Our target is a pterin-binding domain-containing protein from Flavobacteriales, and the sequence we will look at may be just one domain of it. The site combines an exposed strand edge, a neighbouring helical surface and a few loops. Everything here, structures and outcomes alike, came from computation, and none of it was measured in an assay.

Here is the target sequence: MLDPGFGFSKTVDQNYELMNNLEHFSKLNQPFLVGFSRKSMIYKVLNSSAKEALNGTTVLNTIGLLKGASVLRVHDVKEAREVITLVEKIKT

And here is the starting design, a 70-residue minibinder: RRRRRFRVIIVKVDEDDEAVDRVIRRVIRRFVRRRREGRLDERDRELRVEAETADGREVRFTLVLTFSED

In the starting model, the binder's first strand ran alongside the target's, with binder I9, V11 and V13 making backbone hydrogen bonds to the stretch from target S70 to V74. On one side, binder V8 and I10 rested against the helical surface around target I84. On the other, binder D16 and D21 formed salt bridges with target R73, and the binder's helix reached target M1, D3 and P31. A script chose the substitutions, always in the binder, and each variant was compared with the running best.

We begin with V8->M/E15->N/F67->Q, which in summary was a predicted setback. Binder V8 had touched target L65 and I84, E15 had bonded to target R73 through its backbone, and F67 had no steady contact. The variant could not be placed reliably, so there were no new contacts to explain the loss.

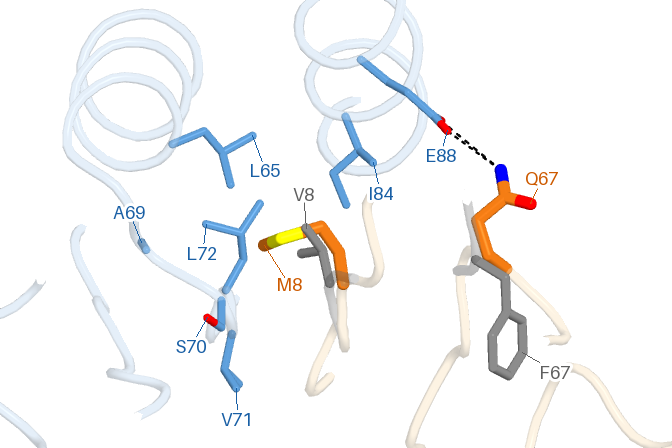
V8->M and F67->Q near target L65, V71 and I84, with old side chains in gray, new ones in orange and target residues in blue. Here and below, any dashes link polar atoms that lie close in one sampled model; the description keeps to bonds found in a majority of the models.

After I10->M/T66->V, predicted affinity was reduced. Binder M10 met the same target residues as the isoleucine had, V77, A80, R81 and I84, and binder V66 still touched I84. The contacts did not explain this one, although a flexible methionine may support a strand less well than a branched isoleucine.

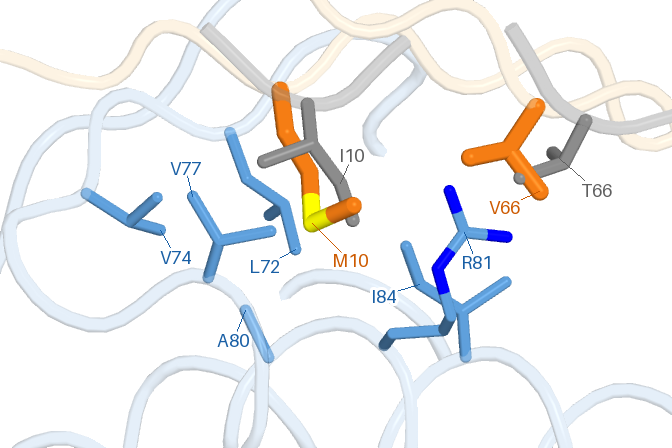
I10->M and T66->V beside target V77, A80, R81 and I84.

The D14->A/D21->L variant looked, in the model, like a worse binder than the running best. Binder D14 had only grazed target H75, and alanine made no steady contact. Leucine at 21 lay against target F8 and R73 but gave up the salt bridge, and binder E15 lost its backbone bond to R73. Losing those polar links may have cost more than the nonpolar contact returned.

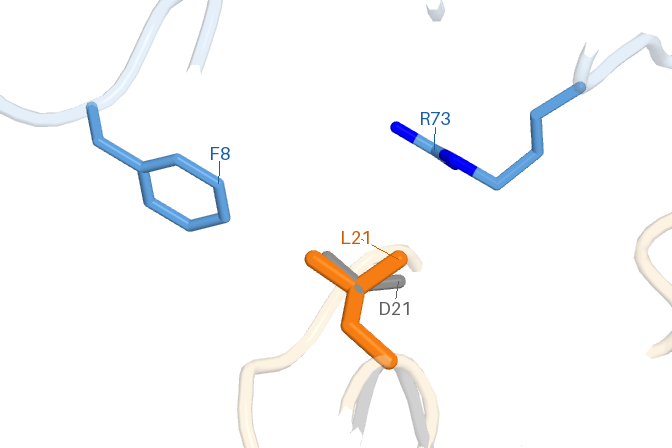
D21->L with target F8 and R73.

For V8->R/R25->L, the prediction was stronger binding, and this became the running best. Binder R8 kept the contacts with target L65 and I84, added S70 and hydrogen-bonded to the backbone of A69, despite lying near the positive K91. Arginine can do both jobs because it has a long nonpolar stem and a polar tip. Binder L25 surrendered the salt bridge to target D3 and the contact with M1, resting instead on D3 and L33. We cannot divide the credit between the two substitutions.

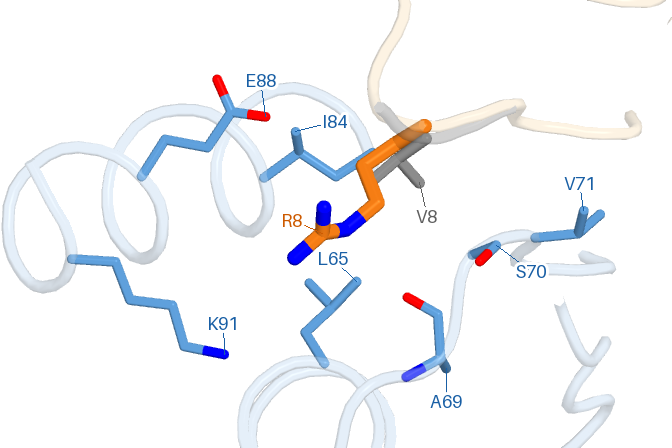
V8->R among target L65, A69, S70, I84 and K91.

With R8->W/I10->F/R29->M, the computed call was that binding went sharply down. No dependable placement emerged. The substitutions removed the side chains that bonded binder R8 to target A69 and binder R29 to target M1, and put large rings at 8 and 10, both facing target I84. Crowding and lost hydrogen bonds were both plausible causes.

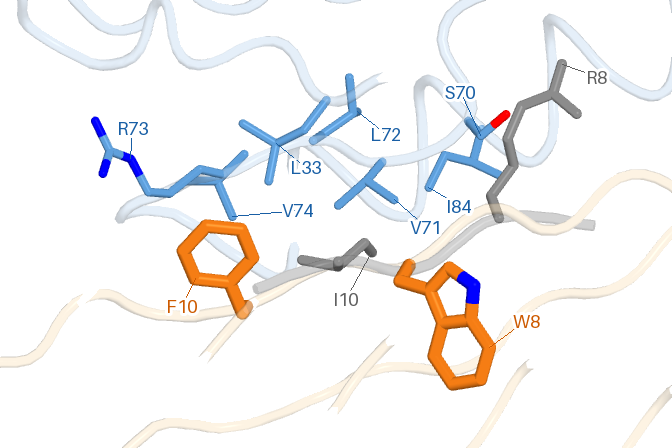
R8->W and I10->F with target S70, L72, V74 and I84.

The V32->Y variant showed better predicted binding and was carried forward. In the running best, binder V32 had no steady contact, whereas tyrosine reached target M1 and P31, and binder I28 regained its contact with M1. Binder D21 also ceased to sit close to the like-charged target D3, though small contacts with target F8 and L33 went. This was a lone substitution, so the gain belonged to it, probably because a broad ring covered nonpolar surface that valine could not reliably reach.

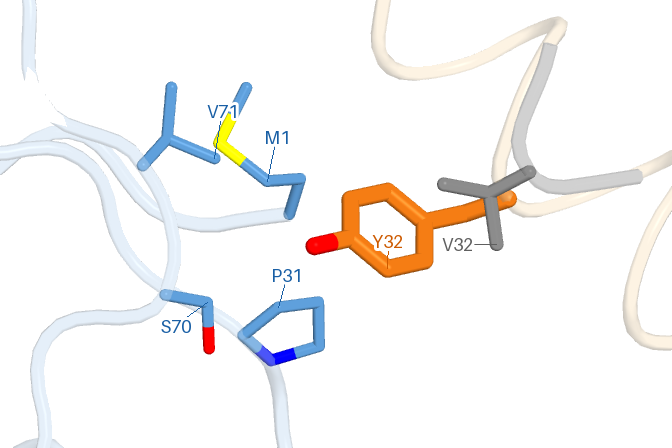
V32->Y beside target M1, P31 and V71.

Next came R7->D/E15->Q/D21->M, a neutral change by prediction, so the running best stood. Binder D7 brought a negative charge near target E88, Q15 only brushed target R73, and M21 exchanged the R73 salt bridge for contact with target L33. Binder V13 and D16 also lost touch with target H75. On paper that sounds costly, and the contacts did not explain the tie. It did suggest that the salt bridge at 21 was replaceable.

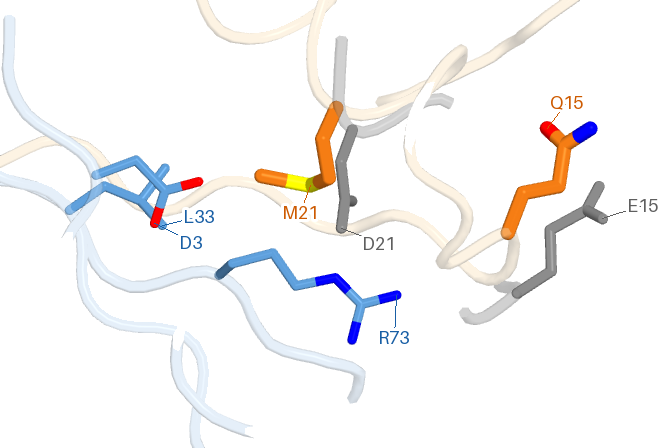
D21->M and E15->Q with target D3, L33 and R73.

Following I10->H/D16->E, modelled affinity was greatly reduced, and the binder had no trustworthy position on the target. Histidine put a polar ring where binder I10 had fitted against target A80, R81 and I84. Glutamate kept the charge of binder D16 but lengthened a side chain that had engaged both target R73 and H75. Either could have spoiled the fit.

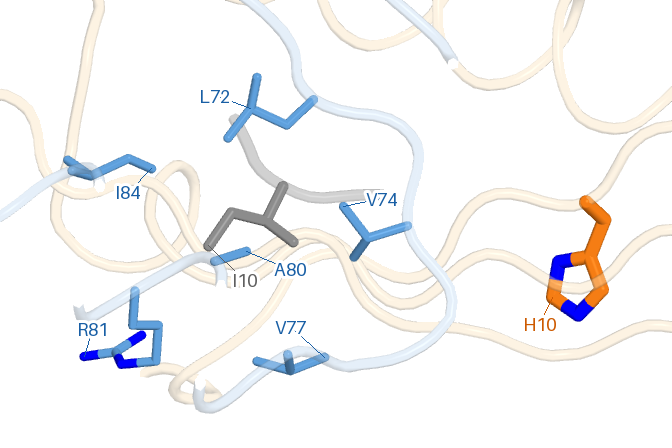
I10->H near target A80, R81 and I84, with the variant laid onto the earlier design's pose.

The F6->K/V13->L/E18->K variant looked like a far worse binder in the prediction, again without a reliable placement. Binder F6 had scarcely met target E88, and E18 had no steady contact. Binder V13, though, had bonded to the backbone of target V74 and nestled against R73 and H75. That made leucine a natural suspect, but the new lysines could also have disturbed the binder's own fold.

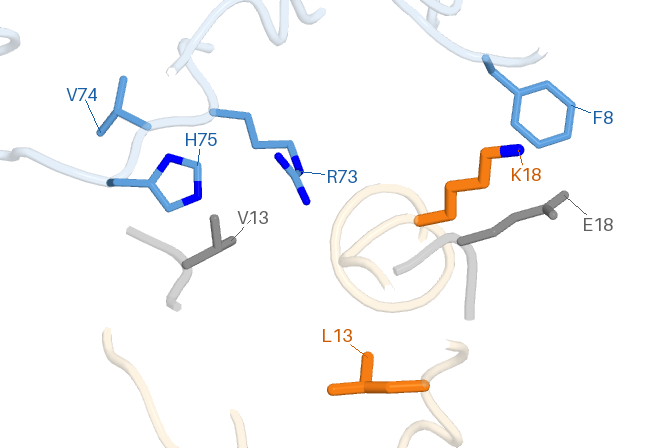
V13->L and E18->K near target F8, R73, V74 and H75, with the variant laid onto the earlier design's pose.

V11->W/D17->Y/R29->V was predicted to make binding much weaker, and the model settled on no clear complex. Binder V11 had sat in the middle of the strand pairing, bonded to target L72 and V74, where tryptophan may have been too bulky. Binder D17 had been marginal to the interface, while valine at 29 could not supply arginine's hydrogen bond to target M1.

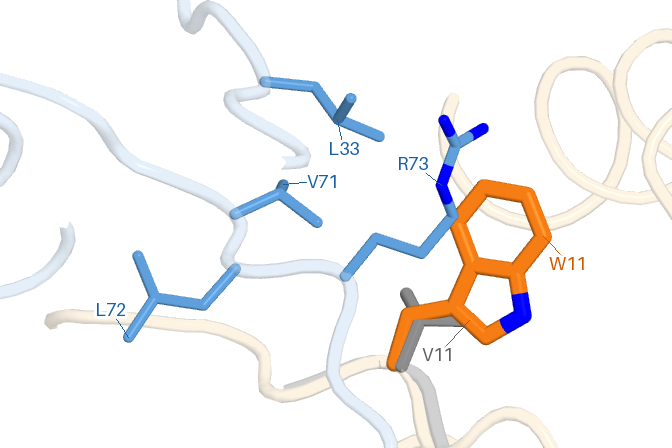
V11->W with target L33, V71, L72 and R73.

The call for V11->S/K12->V/D16->T was that predicted binding fell steeply, and this variant could not be placed with confidence either. Serine favors a strand less than valine does, binder K12 had rested on target V77, and threonine could not replace the salt bridge from binder D16 to target R73. Both a large and a small replacement at 11 had now accompanied big losses, though always alongside other substitutions.

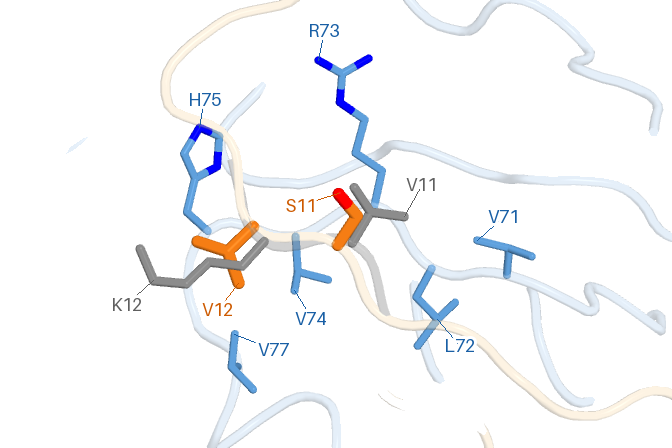
K12->V and V11->S along target V71 to H75, with V77.

The I9->L/D21->Q/V64->I variant showed better computed binding and took over as the running best. Binder L9 preserved the backbone bonds to target S70 and L72 and the contact with V71. Binder Q21 traded the salt bridge for hydrogen bonds to both target D3 and R73, and touched F8. An uncharged amide can donate to an acid and accept from an arginine, which plausibly suited this spot. Binder I64 made firmer contact with target V77, and elsewhere binder R7 gained a salt bridge with target E88. No substitution was tested alone, so the credit stayed with the set.

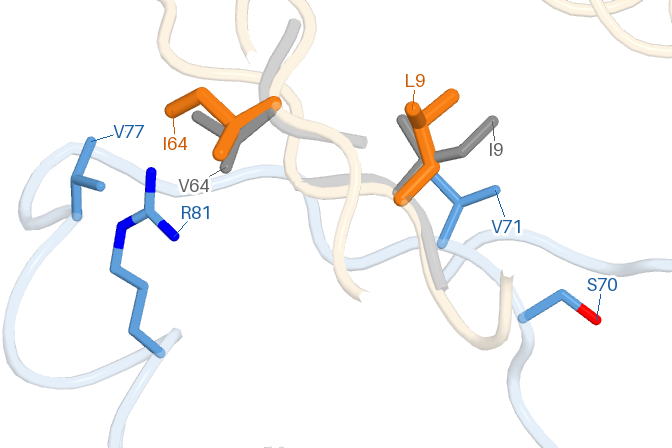
I9->L and V64->I with target S70, V71, V77 and R81.

T66->F by itself amounted to a neutral change in predicted binding, and it was not kept. Binder F66 retained the contact with target I84 and added T85. Apparently there was room for a ring here, but filling it bought nothing.

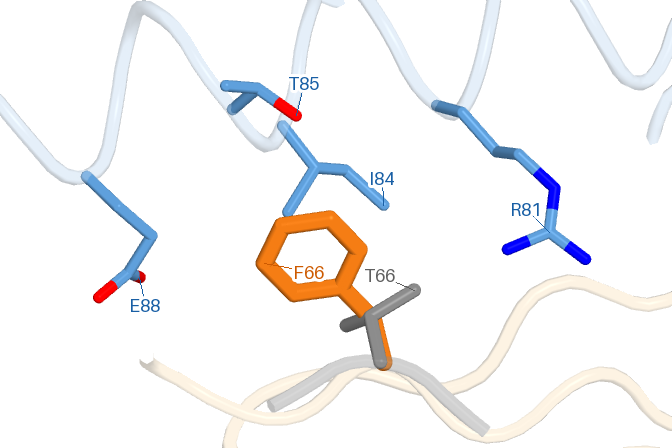
T66->F beside target I84, T85 and E88.

After Q21->R/Y32->F/T66->F, expected affinity was much reduced. The binder took a different pose, with F66 bonding to the backbone of target S70, a job binder L9 had held. Binder R21 lost glutamine's hydrogen bonds and only skimmed target D3 and F8, while F32 lost tyrosine's hold on target M1, P31 and V71. Since T66->F alone had been harmless, suspicion fell on the other two or on the combination. A positive charge beside target R73 was one possible problem.

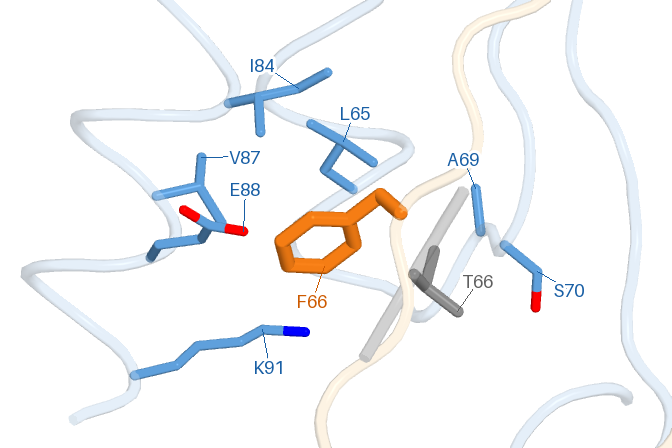
T66->F with target L65, S70, I84, E88 and K91, the old binder laid onto the new pose.

The K12->T variant looked, by computation, like a worse binder than the running best. Binder K12 had lain across target H75 and V77. Threonine kept V77 and bonded to the backbone of target V74, but it lost H75, and binder V13 lost its own backbone bond to V74. My inference is that the short polar side chain disturbed the end of the strand pairing, where lysine's long stem had fitted well.

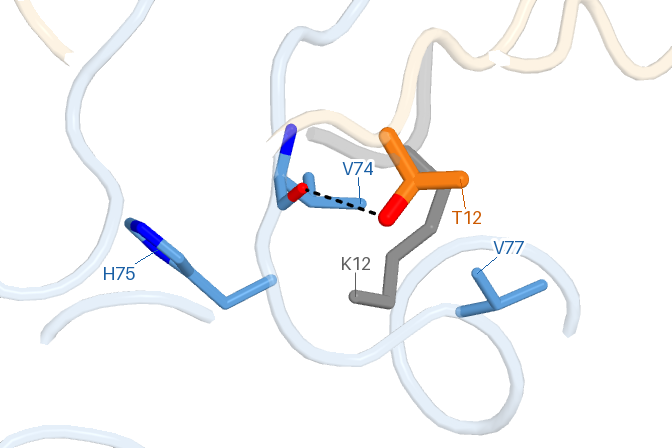
K12->T with target V74, H75 and V77.

For K12->S/V13->A/D16->K, the prediction was far weaker binding. The pose changed, with binder S12 now bonded to the backbone of target L33 and A13 making only glancing contacts in place of its bond to target V74. Binder K16 touched target F8, and the salt bridge to R73 was gone. Trimming two strand residues while reversing a charge probably removed too much of what held the original arrangement.

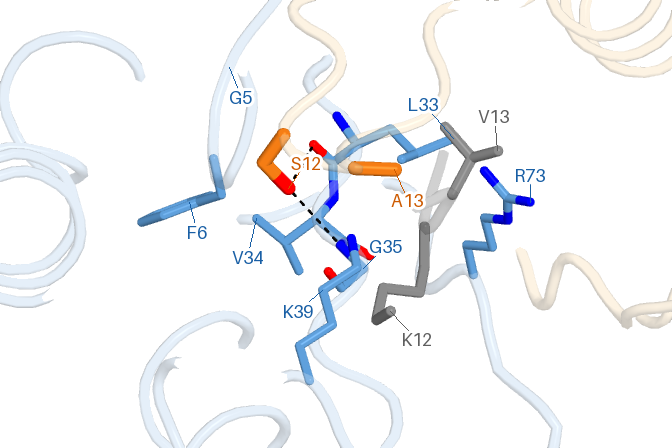
K12->S and V13->A with target F6, L33, V34 and R73, the old binder laid onto the new pose.

The best design overall therefore carried V8->R/I9->L/D21->Q/R25->L/V32->Y/V64->I. Its predicted binding was far better than that of the start, and its interface was modelled with confidence.

Here is its sequence: RRRRRFRRLIVKVDEDDEAVQRVILRVIRRFYRRRREGRLDERDRELRVEAETADGREVRFTLILTFSED

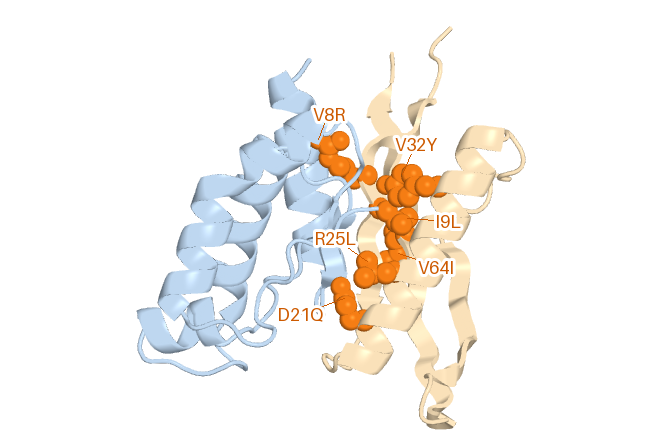
The whole final complex, with the target in pale blue, the binder in pale orange and the side chains that differ from the start as orange spheres.

So what does this target want? Above all, the predictions favored a binder strand, positions 9 to 13, paired with target S70 to V74. That meant leucine or isoleucine at 9, isoleucine at 10 against target A80, R81 and I84, valines at 11 and 13, and a long lysine at 12 over target H75 and V77. Around target R73 they favored aspartate at binder 16 and an amide at 21 that could also reach target D3. At the flanks they favored tyrosine at 32 over target M1 and P31, and arginine at 8 reaching target A69 and E88. Leucine at 25 and isoleucine at 64 came along in improved variants.

The predictions argued against rings at binder 10 or 11, shorter side chains at 12, and positive charges at 16 or 21, while extra bulk at 66 made no difference. Most of those lessons came from combined substitutions, and only the results for V32->Y, K12->T and T66->F stood alone. The favored approach was to preserve the paired strand and add contacts around its edges.